The target was a DUF6894 domain-containing protein from Sphingomonas.

Target sequence: MPAYSFHLCTLDTSRPIKNDHHEFPDVGAALAEAARIGRGMIRQRVRRKPCELRARLDVRDEGDAPVARILLAELARQMS

Starting antibody Fv, with each chain numbered sequentially: VH: EVQLLESGGGLEQPGGSLRLSCVVSGFTFSSHNMNWVRQAPGKGLEWVAIIFKGTGATYHADSVKGRFTISRDDSKNTLFLQMNNLRAEDTAVYYCTTLVNLELGDLLEFWGQGTLVTVSS VL: DIVMTQSPLSLPVSPGEPASISCRSTQSLAKIIPLTPDWYLQKPGQSPQLLIYLISNRASGVPDRFSGSGSGTYFTLKISRVEAEDFGVYYCVQNNVKPYTFGQGTKLEIK

The two are predicted to dock like this:
Amino acid sequence: MPAYSFHLCTLDTSRPIKNDHHEFPDVGAALAEAARIGRGMIRQRVRRKPCELRARLDVRDEGDAPVARILLAELARQMS
Amino acid sequence: EVQLLESGGGLEQPGGSLRLSCVVSGFTFSSHNMNWVRQAPGKGLEWVAIIFKGTGATYHADSVKGRFTISRDDSKNTLFLQMNNLRAEDTAVYYCTTLVNLELGDLLEFWGQGTLVTVSS
Amino acid sequence: DIVMTQSPLSLPVSPGEPASISCRSTQSLAKIIPLTPDWYLQKPGQSPQLLIYLISNRASGVPDRFSGSGSGTYFTLKISRVEAEDFGVYYCVQNNVKPYTFGQGTKLEIK
């Protein structure tokens, strides 16, 4: 199965959510997990500074190429 | 002042090869992801490939994967597209562009003027 | 791949009239994550130029007669009063999932 990693990126920083890649059947499954992680971050940070909600969650393939991104502010807008 | 100048286009036969170059000035080239976007005559825009800053990771559209290779030389502020096994459907103006870059605090988006590639028998 | 479908493909207007262009995704991946498309204008003989990024943010120097809106899979670019410099072809693009994909374009032309 293909492997993907997740990175939280802000204007100045990029950090892995975990240090290893995780296997998924396809990019759609990886995106669903990324969205789940993103929604969890939003729920935990509902009263935090707005700049943290402007962060993005990147999905990277085995070669560390970003294949998708989720803007957390827009995900939060969908949740309300 | 920002300048992206494409070159290397021309007329080629199917199965032939061309190498496009894009020389960049006016911003720190090595700090930006770079893209090729093409436009067939009278048609819309089609994304072709990206090369990332830093790692130099690349991603290509399925229509060109295995035939085209994006690369960069940061010491010369130059982006390349090696085009092999050309097909008639590759006929297009090829643009060098940053697209929208949101990884820094400022919006940075620039396009070159394009270089024409014509593939015909 | 995420397909972006624009409507209309041709939009004749007179200067001073409003214009509205839509961009819609038809792919299942767009239902998993929110799309945040950008909008470009390509004037005749020129390279594309950015108008709107991340759904609704105007790029530097873009007049406030341009506005973007939308969410999910349906997005709209509006021009409140079309001016002479606004004619050309408008493109939406999604840049959330590779490959990046453009709409087919909407030609805004003099009625």
């Amino acid at each position: 199965m293909p492997a993907y990693s997740f990175h939280l990126c802000t204007l100045d920083t990029s950090r892995p959510i975990k240090n290893d890649h995780h296997e998924f059947p396809d990019v759609g499954a990886a995106l669903a997990e990324a969205a789940r992680i993103g929604r969890g971050m939003i729920r935990q940070r509902v009263r935090r500074k707005p700049c943290e909600l402007r962060a993005r969650l990147d999905v990277r393939d085995e070669g560390d190429a970003p294949v998708a991104r989720i803007l957390l502010a827009e995900l939060a807008r969908q949740m309300s | 002042e920002v300048q992206l100048l494409e070159s290397g286009g021309g007329l080629e036969q199917p199965g032939g090869s061309l190498r496009l170059s894009c020389v960049v000035s006016g911003f720190t080239f090595s700090s930006h992801n770079m893209n090729w976007v093409r436009q067939a005559p009278g048609k819309g825009l089609e994304w072709v490939a990206i090369i990332f800053k830093g790692t130099g990771a690349t991603y290509h559209a399925d229509s060109v994967k295995g035939r085209f290779t994006i690369s960069r030389d940061d010491s010369k502020n130059t982006l390349f597209l090696q085009m092999n096994n050309l097909r008639a459907e590759d006929t297009a103006v090829y643009y060098c562009t940053t697209l929208v870059n949101l990884e820094l605090g400022d919006l940075l988006e620039f396009w070159g003027q394009g270089t024409l590639v014509t593939v015909s028998s | 791949d995420i397909v972006m479908t624009q409507s209309p493909l041709s939009l004749p207007v007179s200067p001073g009239e409003p214009a509205s262009i839509s961009c819609r995704s038809t792919q299942s991946l767009a239902k998993i994550i929110p799309l945040t498309p950008d909008w470009y204008l390509q004037k005749p003989g020129q390279s594309p130029q950015l108008l709107i990024y991340l759904i609704s943010n105007r790029a530097s120097g873009v007049p406030d007669r341009f506005s973007g809106s939308g969410s999910g899979t349906y997005f709209t670019l509006k021009i409140s009063r079309v001016e002479a410099e606004d004619f050309g072809v408008y493109y939406c693009v999604q840049n959330n999932v590779k490959p990046y994909t453009f709409g087919q374009g909407t030609k805004l032309e003099i009625k």

All structures and binding effects described here were computed, not measured.

The first round tried VH L107E, and on its own this mutation was predicted to make binding far weaker than in the starting design, which remained the template. VH L107, in CDR-H3, had made no consistent contact with the target, yet with glutamate there the antibody could not be placed with confidence. The contacts did not explain the loss.

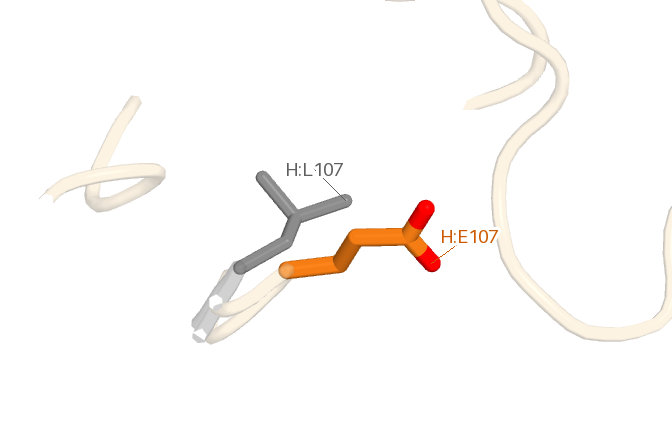
VH L107E laid onto the template's pose, with the old side chain gray and the new one orange; target residues, blue in close-ups, are too distant to appear here. In every panel, a dashed line is a polar contact in that particular model; the text follows the consensus of the predictions, so the two can differ.

The computed outcome of VH F52Y's position taking glutamine alongside three VL changes, VH F52Q + VL I33F + VL I55H + VL N96Q, was a large loss of binding. VH F52 in CDR-H2 had rested on target P66, and VL I33 in CDR-L1 on target L31 and I70. VL I55 in CDR-L2 had grazed target E74 and R77, while VL N96 in CDR-L3 had shared a backbone hydrogen bond with target R69. The variant had no reliable pose, and no one mutation could be blamed.

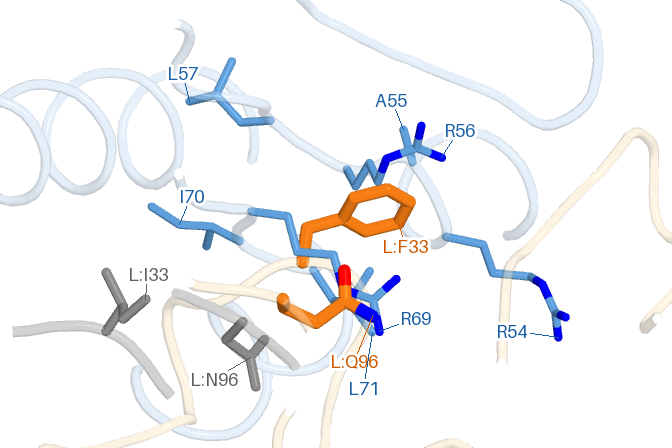
VL I33F and VL N96Q laid onto the template's pose, with target R54 to L57 and R69 to L71.

The VL V97I variant was expected to bind more avidly than the template, and replaced it. In CDR-L3, valine had lain against target A68 on a strand, whereas isoleucine reached target L31 on a helix, so the extra carbon probably fitted this hydrophobic patch better. The gain came despite the loss of a salt bridge between VH E103 and target R56.

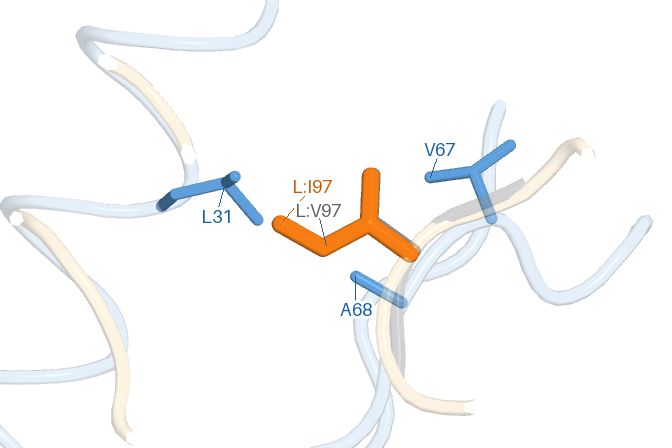
VL V97I with target L31, V67 and A68.

Taken together, VH A57N + VL L54I + VL N96Q + VL K98Y were predicted to bind far less tightly than the template. VH A57 had skimmed target D64 and A65, and VL L54 had leaned on target L71. VL N96 and VL K98 had hydrogen-bonded to the target backbone at P66, V67 and R69. No trustworthy pose remained, perhaps because new side chains disturbed that backbone pairing, though the round did not isolate a cause.

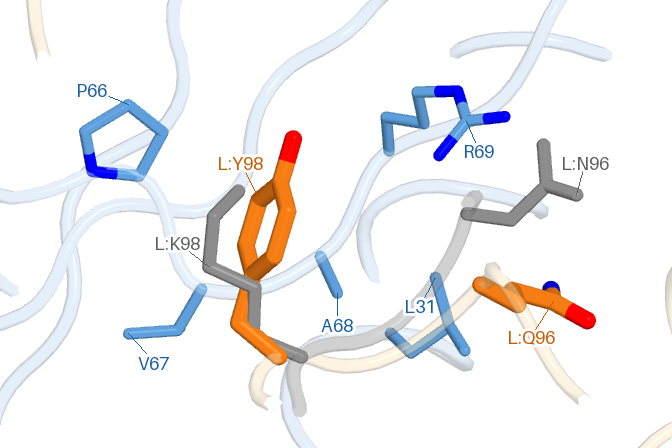
VL K98Y and VL N96Q with target L31 and P66 to R69.

The modelled outcome of VH G105N was a loss of binding. This CDR-H3 glycine had brushed target L11; asparagine found no steady partner, and VL L54 lost its packing against target L71. The loop may have needed glycine's small size or backbone freedom.

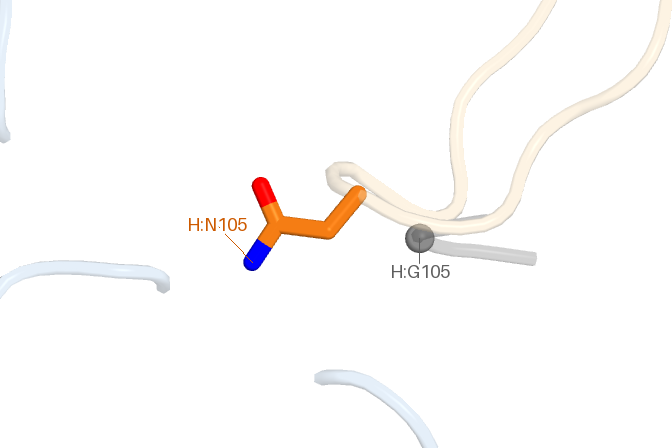
VH G105N, with the template laid onto the new pose and no target residue near enough to draw.

The VH Y59E + VH L102V + VH E103D + VL I55L variant was expected to bind less avidly than the template. VH Y59 had covered target V67, whereas glutamate brought a negative charge close to target D61. VH V102 only grazed target R56 and R69, where leucine had packed, and VL L55 similarly eased away from target E74. VH D103 formed a salt bridge with target R56 and VL L29 gained packing on target L31, but these apparently did not offset the repulsion and looser fit.

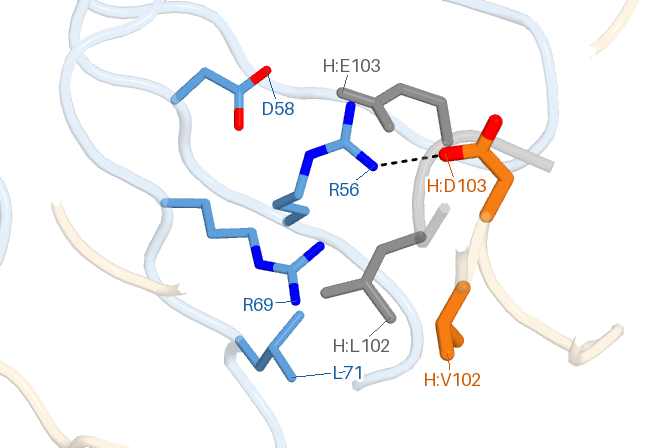
VH L102V and VH E103D with target R56, D58, R69 and L71.

Taken alone, VH F52Y was predicted to tighten binding, and it joined VL V97I in the template. Tyrosine kept an aromatic ring against target P66, a favorable partner for proline. Elsewhere, VH L104 gained contact with target T10 and VL P34 lost its packing on target Q78. No new bond to the hydroxyl appeared, so the source of the gain was unclear.

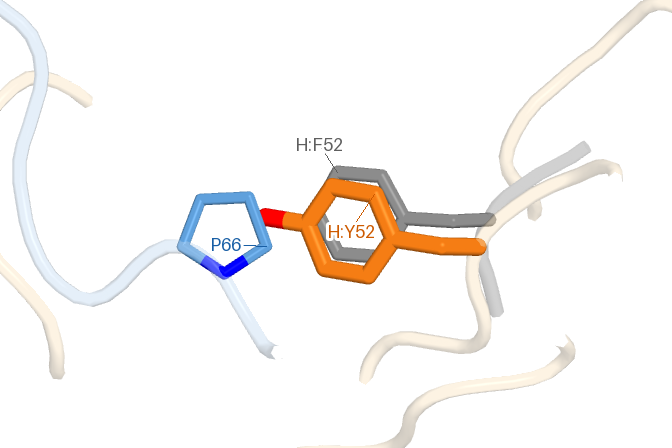
VH F52Y with target P66.

The computed outcome of VH L104Y + VL I32R + VL T36E + VL K98N was a large loss of binding. VH L104 had nestled against target T10, L11, R54 and A55, VL I32 against target L31 and A32, and VL T36 against target E74, while VL K98 had held target P66 and V67. The variant could not be positioned reliably. Arginine on a nonpolar patch and glutamate beside another glutamate were both plausible culprits.

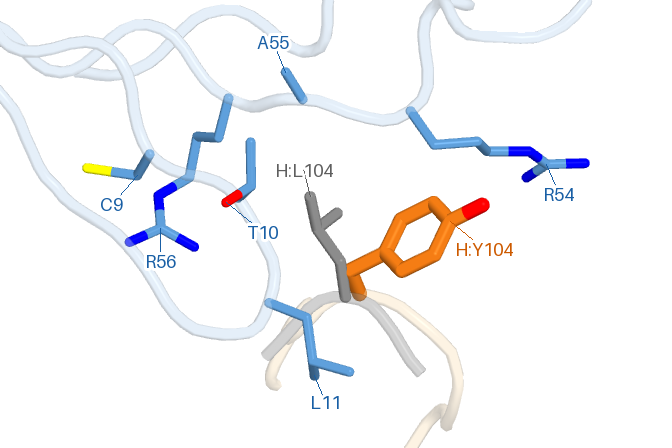
VH L104Y with target C9 to L11 and R54 to R56.

The VL I33L variant was expected to bind less avidly than the template. Isoleucine had packed against target I70, but leucine met target L31 instead. VL I97 gained packing on target A68, while VH L104 lost it on target T10 and L11. Since the two isomers are similarly hydrophobic, side-chain shape seemed to matter here.

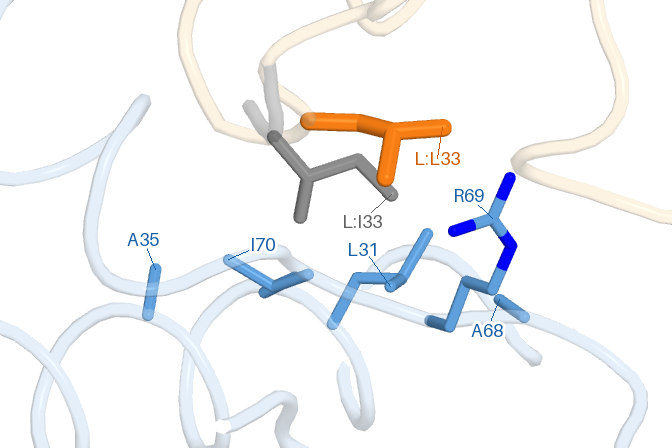
VL I33L with target L31, A35 and A68 to I70.

As a set, VL L29M + VL I32T + VL P34I + VL N96F were predicted to weaken binding severely. In CDR-L1, VL L29 had lightly touched target G28 and L31, VL I32 had covered target L31 and A32, and VL P34 had sat against target I70, E74 and L75. VL N96 had paired with the backbone of target R69. No convincing pose emerged, possibly because so much of the surface facing the target's helices was reshaped.

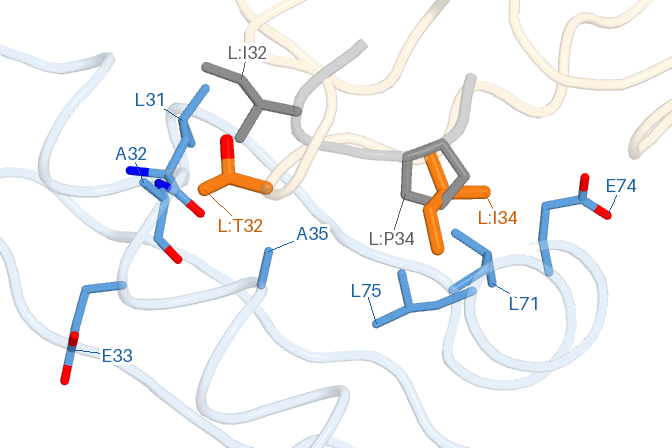
VL P34I and VL I32T laid onto the template's pose, with target residues including L31, A32, E74 and L75.

The modelled outcome of VH L102D was no real change in binding, so the template kept leucine. Aspartate preserved the backbone hydrogen bond to target R56 and traded packing against target R69 for a salt bridge, while VL I33 gained contact with target L31. The new ion pair may only have repaid the lost packing and the cost of desolvating the charges.

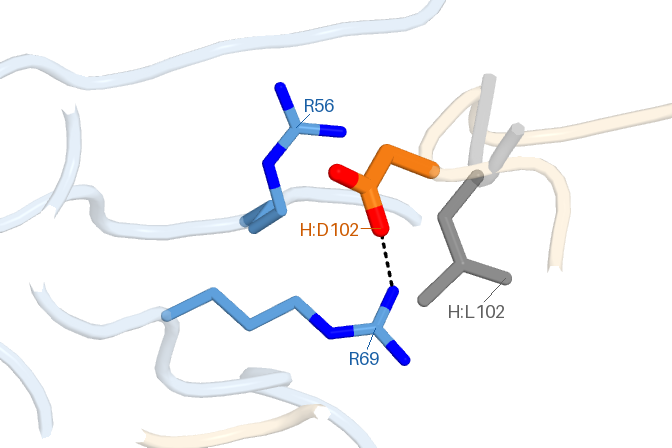
VH L102D with target R56 and R69.

The VL N95Q variant was expected to bind far less avidly than the template. This CDR-L3 asparagine had hydrogen-bonded to target R69 through both its backbone and its side chain, and with glutamine there was no dependable pose. The same amide sat one methylene farther out, suggesting that the site demanded a precise reach.

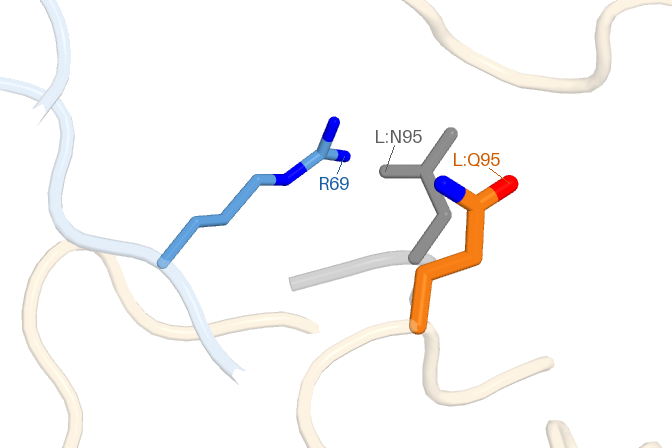
VL N95Q with target R69.

Taken together, VH E103D + VL I32K + VL N95R + VL I97D were predicted to give much weaker binding than the template. VH E103 had only brushed target L11. VL I32 had packed against target L31 and A32, VL I97 had grazed target L31, V67 and A68, and VL N95 had bonded to target R69. The variant's placement was uncertain, but two charges facing nonpolar surface and an arginine facing an arginine were likely liabilities.

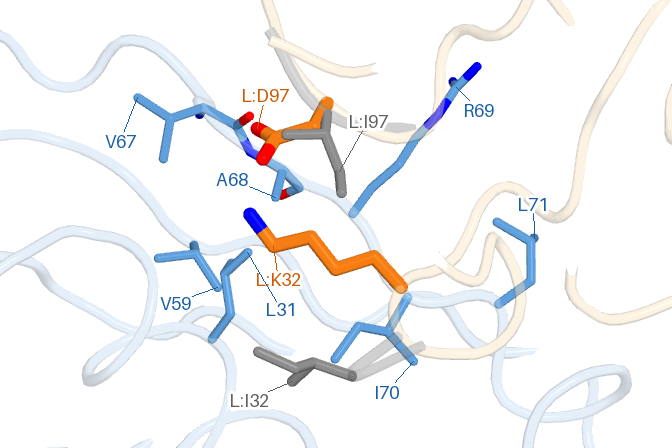
VL I32K and VL I97D laid onto the template's pose, with target L31, V59 and V67 to L71.

The computed outcome of VH N101G + VH L104F + VH L107E + VL A59Y was a gain in binding, and all four entered the template. VH G101 made a backbone hydrogen bond to target R69, where asparagine had had no steady contact. VH F104 packed against target L11 and R54, two of leucine's four partners, offering a ring suited to both aliphatic and arginine side chains. VH 107 and VL 59 had no lasting target contact before or after. No single mutation could be credited. Notably, VH L107E had been very damaging alone, so its effect apparently depended on the surrounding sequence.

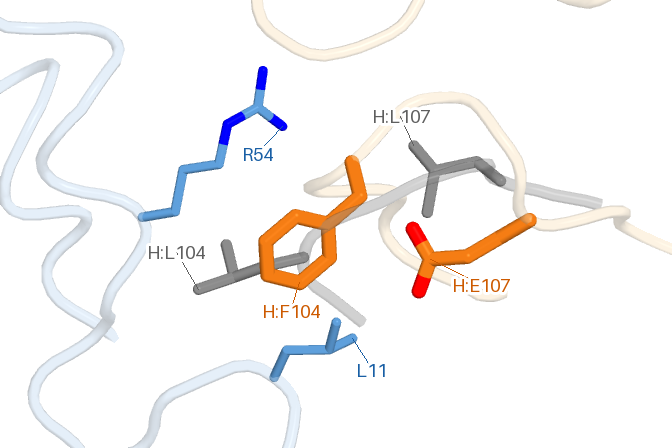
VH L104F and VH L107E, with the previous template laid onto the new pose, beside target L11 and R54.

The VL P34N variant was expected to bind far less avidly than this template. Proline had fitted against target I70, E74 and L75, whereas asparagine merely brushed target Q78, though VH F104 gained contact with target A55. Proline probably supplied both a compact nonpolar surface and a restraint on the shape of CDR-L1.

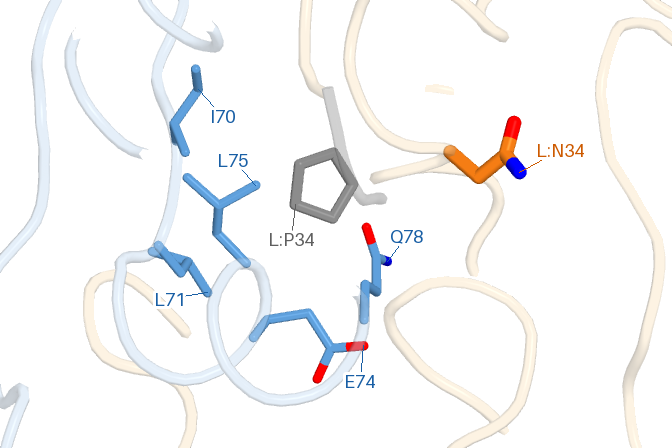
VL P34N with target I70, L71, E74, L75 and Q78.

Taken alone, the VH L102K variant was predicted to bind about as tightly as the template, and was not kept. Leucine had by now only a glancing contact with target R69, and lysine had no steady one. VH F104 gained packing on target A55, while VH G101 lost its hydrogen bond to target R69, hinting that this bond was dispensable.

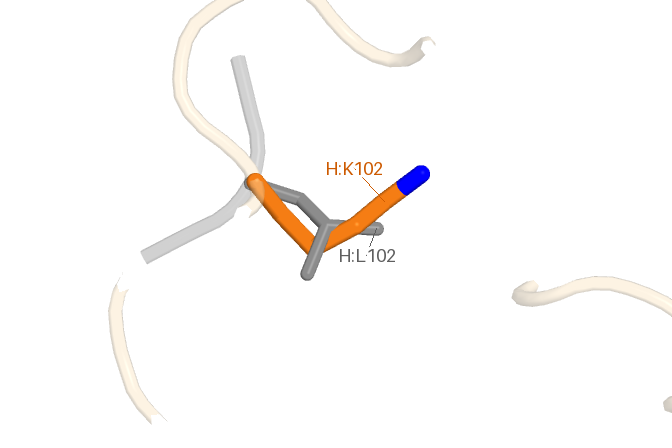
VH L102K, with no target residue near enough to draw.

The modelled outcome of VL L54I was a large loss of binding. This CDR-L2 leucine had been in only slight contact with target L71, yet isoleucine left the antibody without a credible pose. So small a contact did not explain the result, although branching at the beta carbon might have disturbed the loop.

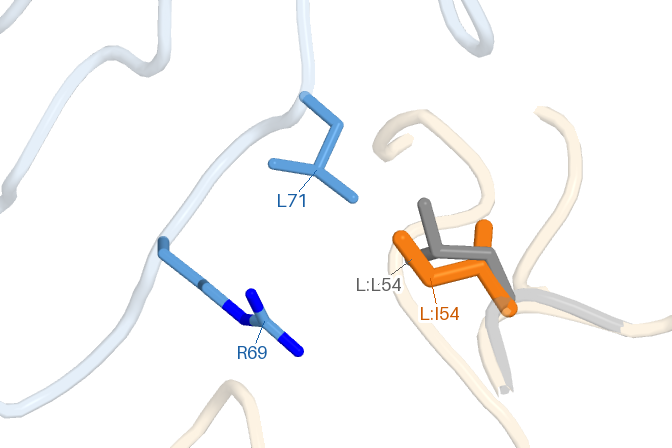
VL L54I laid onto the template's pose, with target R69 and L71.

The best design overall carried VH F52Y + VH N101G + VH L104F + VH L107E + VL A59Y + VL V97I. It was predicted to bind far better than the starting antibody, with a confidently modelled interface.

Final sequence: VH: EVQLLESGGGLEQPGGSLRLSCVVSGFTFSSHNMNWVRQAPGKGLEWVAIIYKGTGATYHADSVKGRFTISRDDSKNTLFLQMNNLRAEDTAVYYCTTLVGLEFGDELEFWGQGTLVTVSS VL: DIVMTQSPLSLPVSPGEPASISCRSTQSLAKIIPLTPDWYLQKPGQSPQLLIYLISNRYSGVPDRFSGSGSGTYFTLKISRVEAEDFGVYYCVQNNIKPYTFGQGTKLEIK

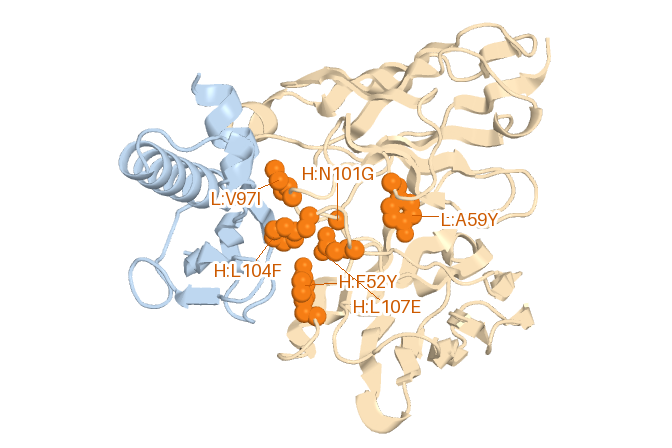
The whole final complex, with the target pale blue, the antibody pale orange and the side chains that differ from the start as orange spheres.

The predictions favored a binder that laid CDR-L3 along target P66 to R69, with VL N96 and VL K98 pairing backbone to backbone and the short amide of VL N95 holding target R69. Beside this, they favored well-fitted nonpolar side chains: isoleucine at VL 32, 33 and 97 around target L31, and proline at VL 34 against target I70, E74 and L75. On the VH side, they favored tyrosine at 52 over target P66, and the best design also set VH Y59 on target V67, VH F104 on target L11 and R54, and the acidic VH E103 against target R56 and R69, though those three were never tested singly. VH 102 tolerated either charge without benefit.

The changes to avoid, by these predictions, were a polar replacement for VL P34, asparagine at VH G105, and the seemingly mild VL N95Q, VL L54I and VL I33L. Less certainly, since they came only in combinations, the predictions also disfavored charges facing the target's L31 patch and like charges beside target D61, R69 or E74.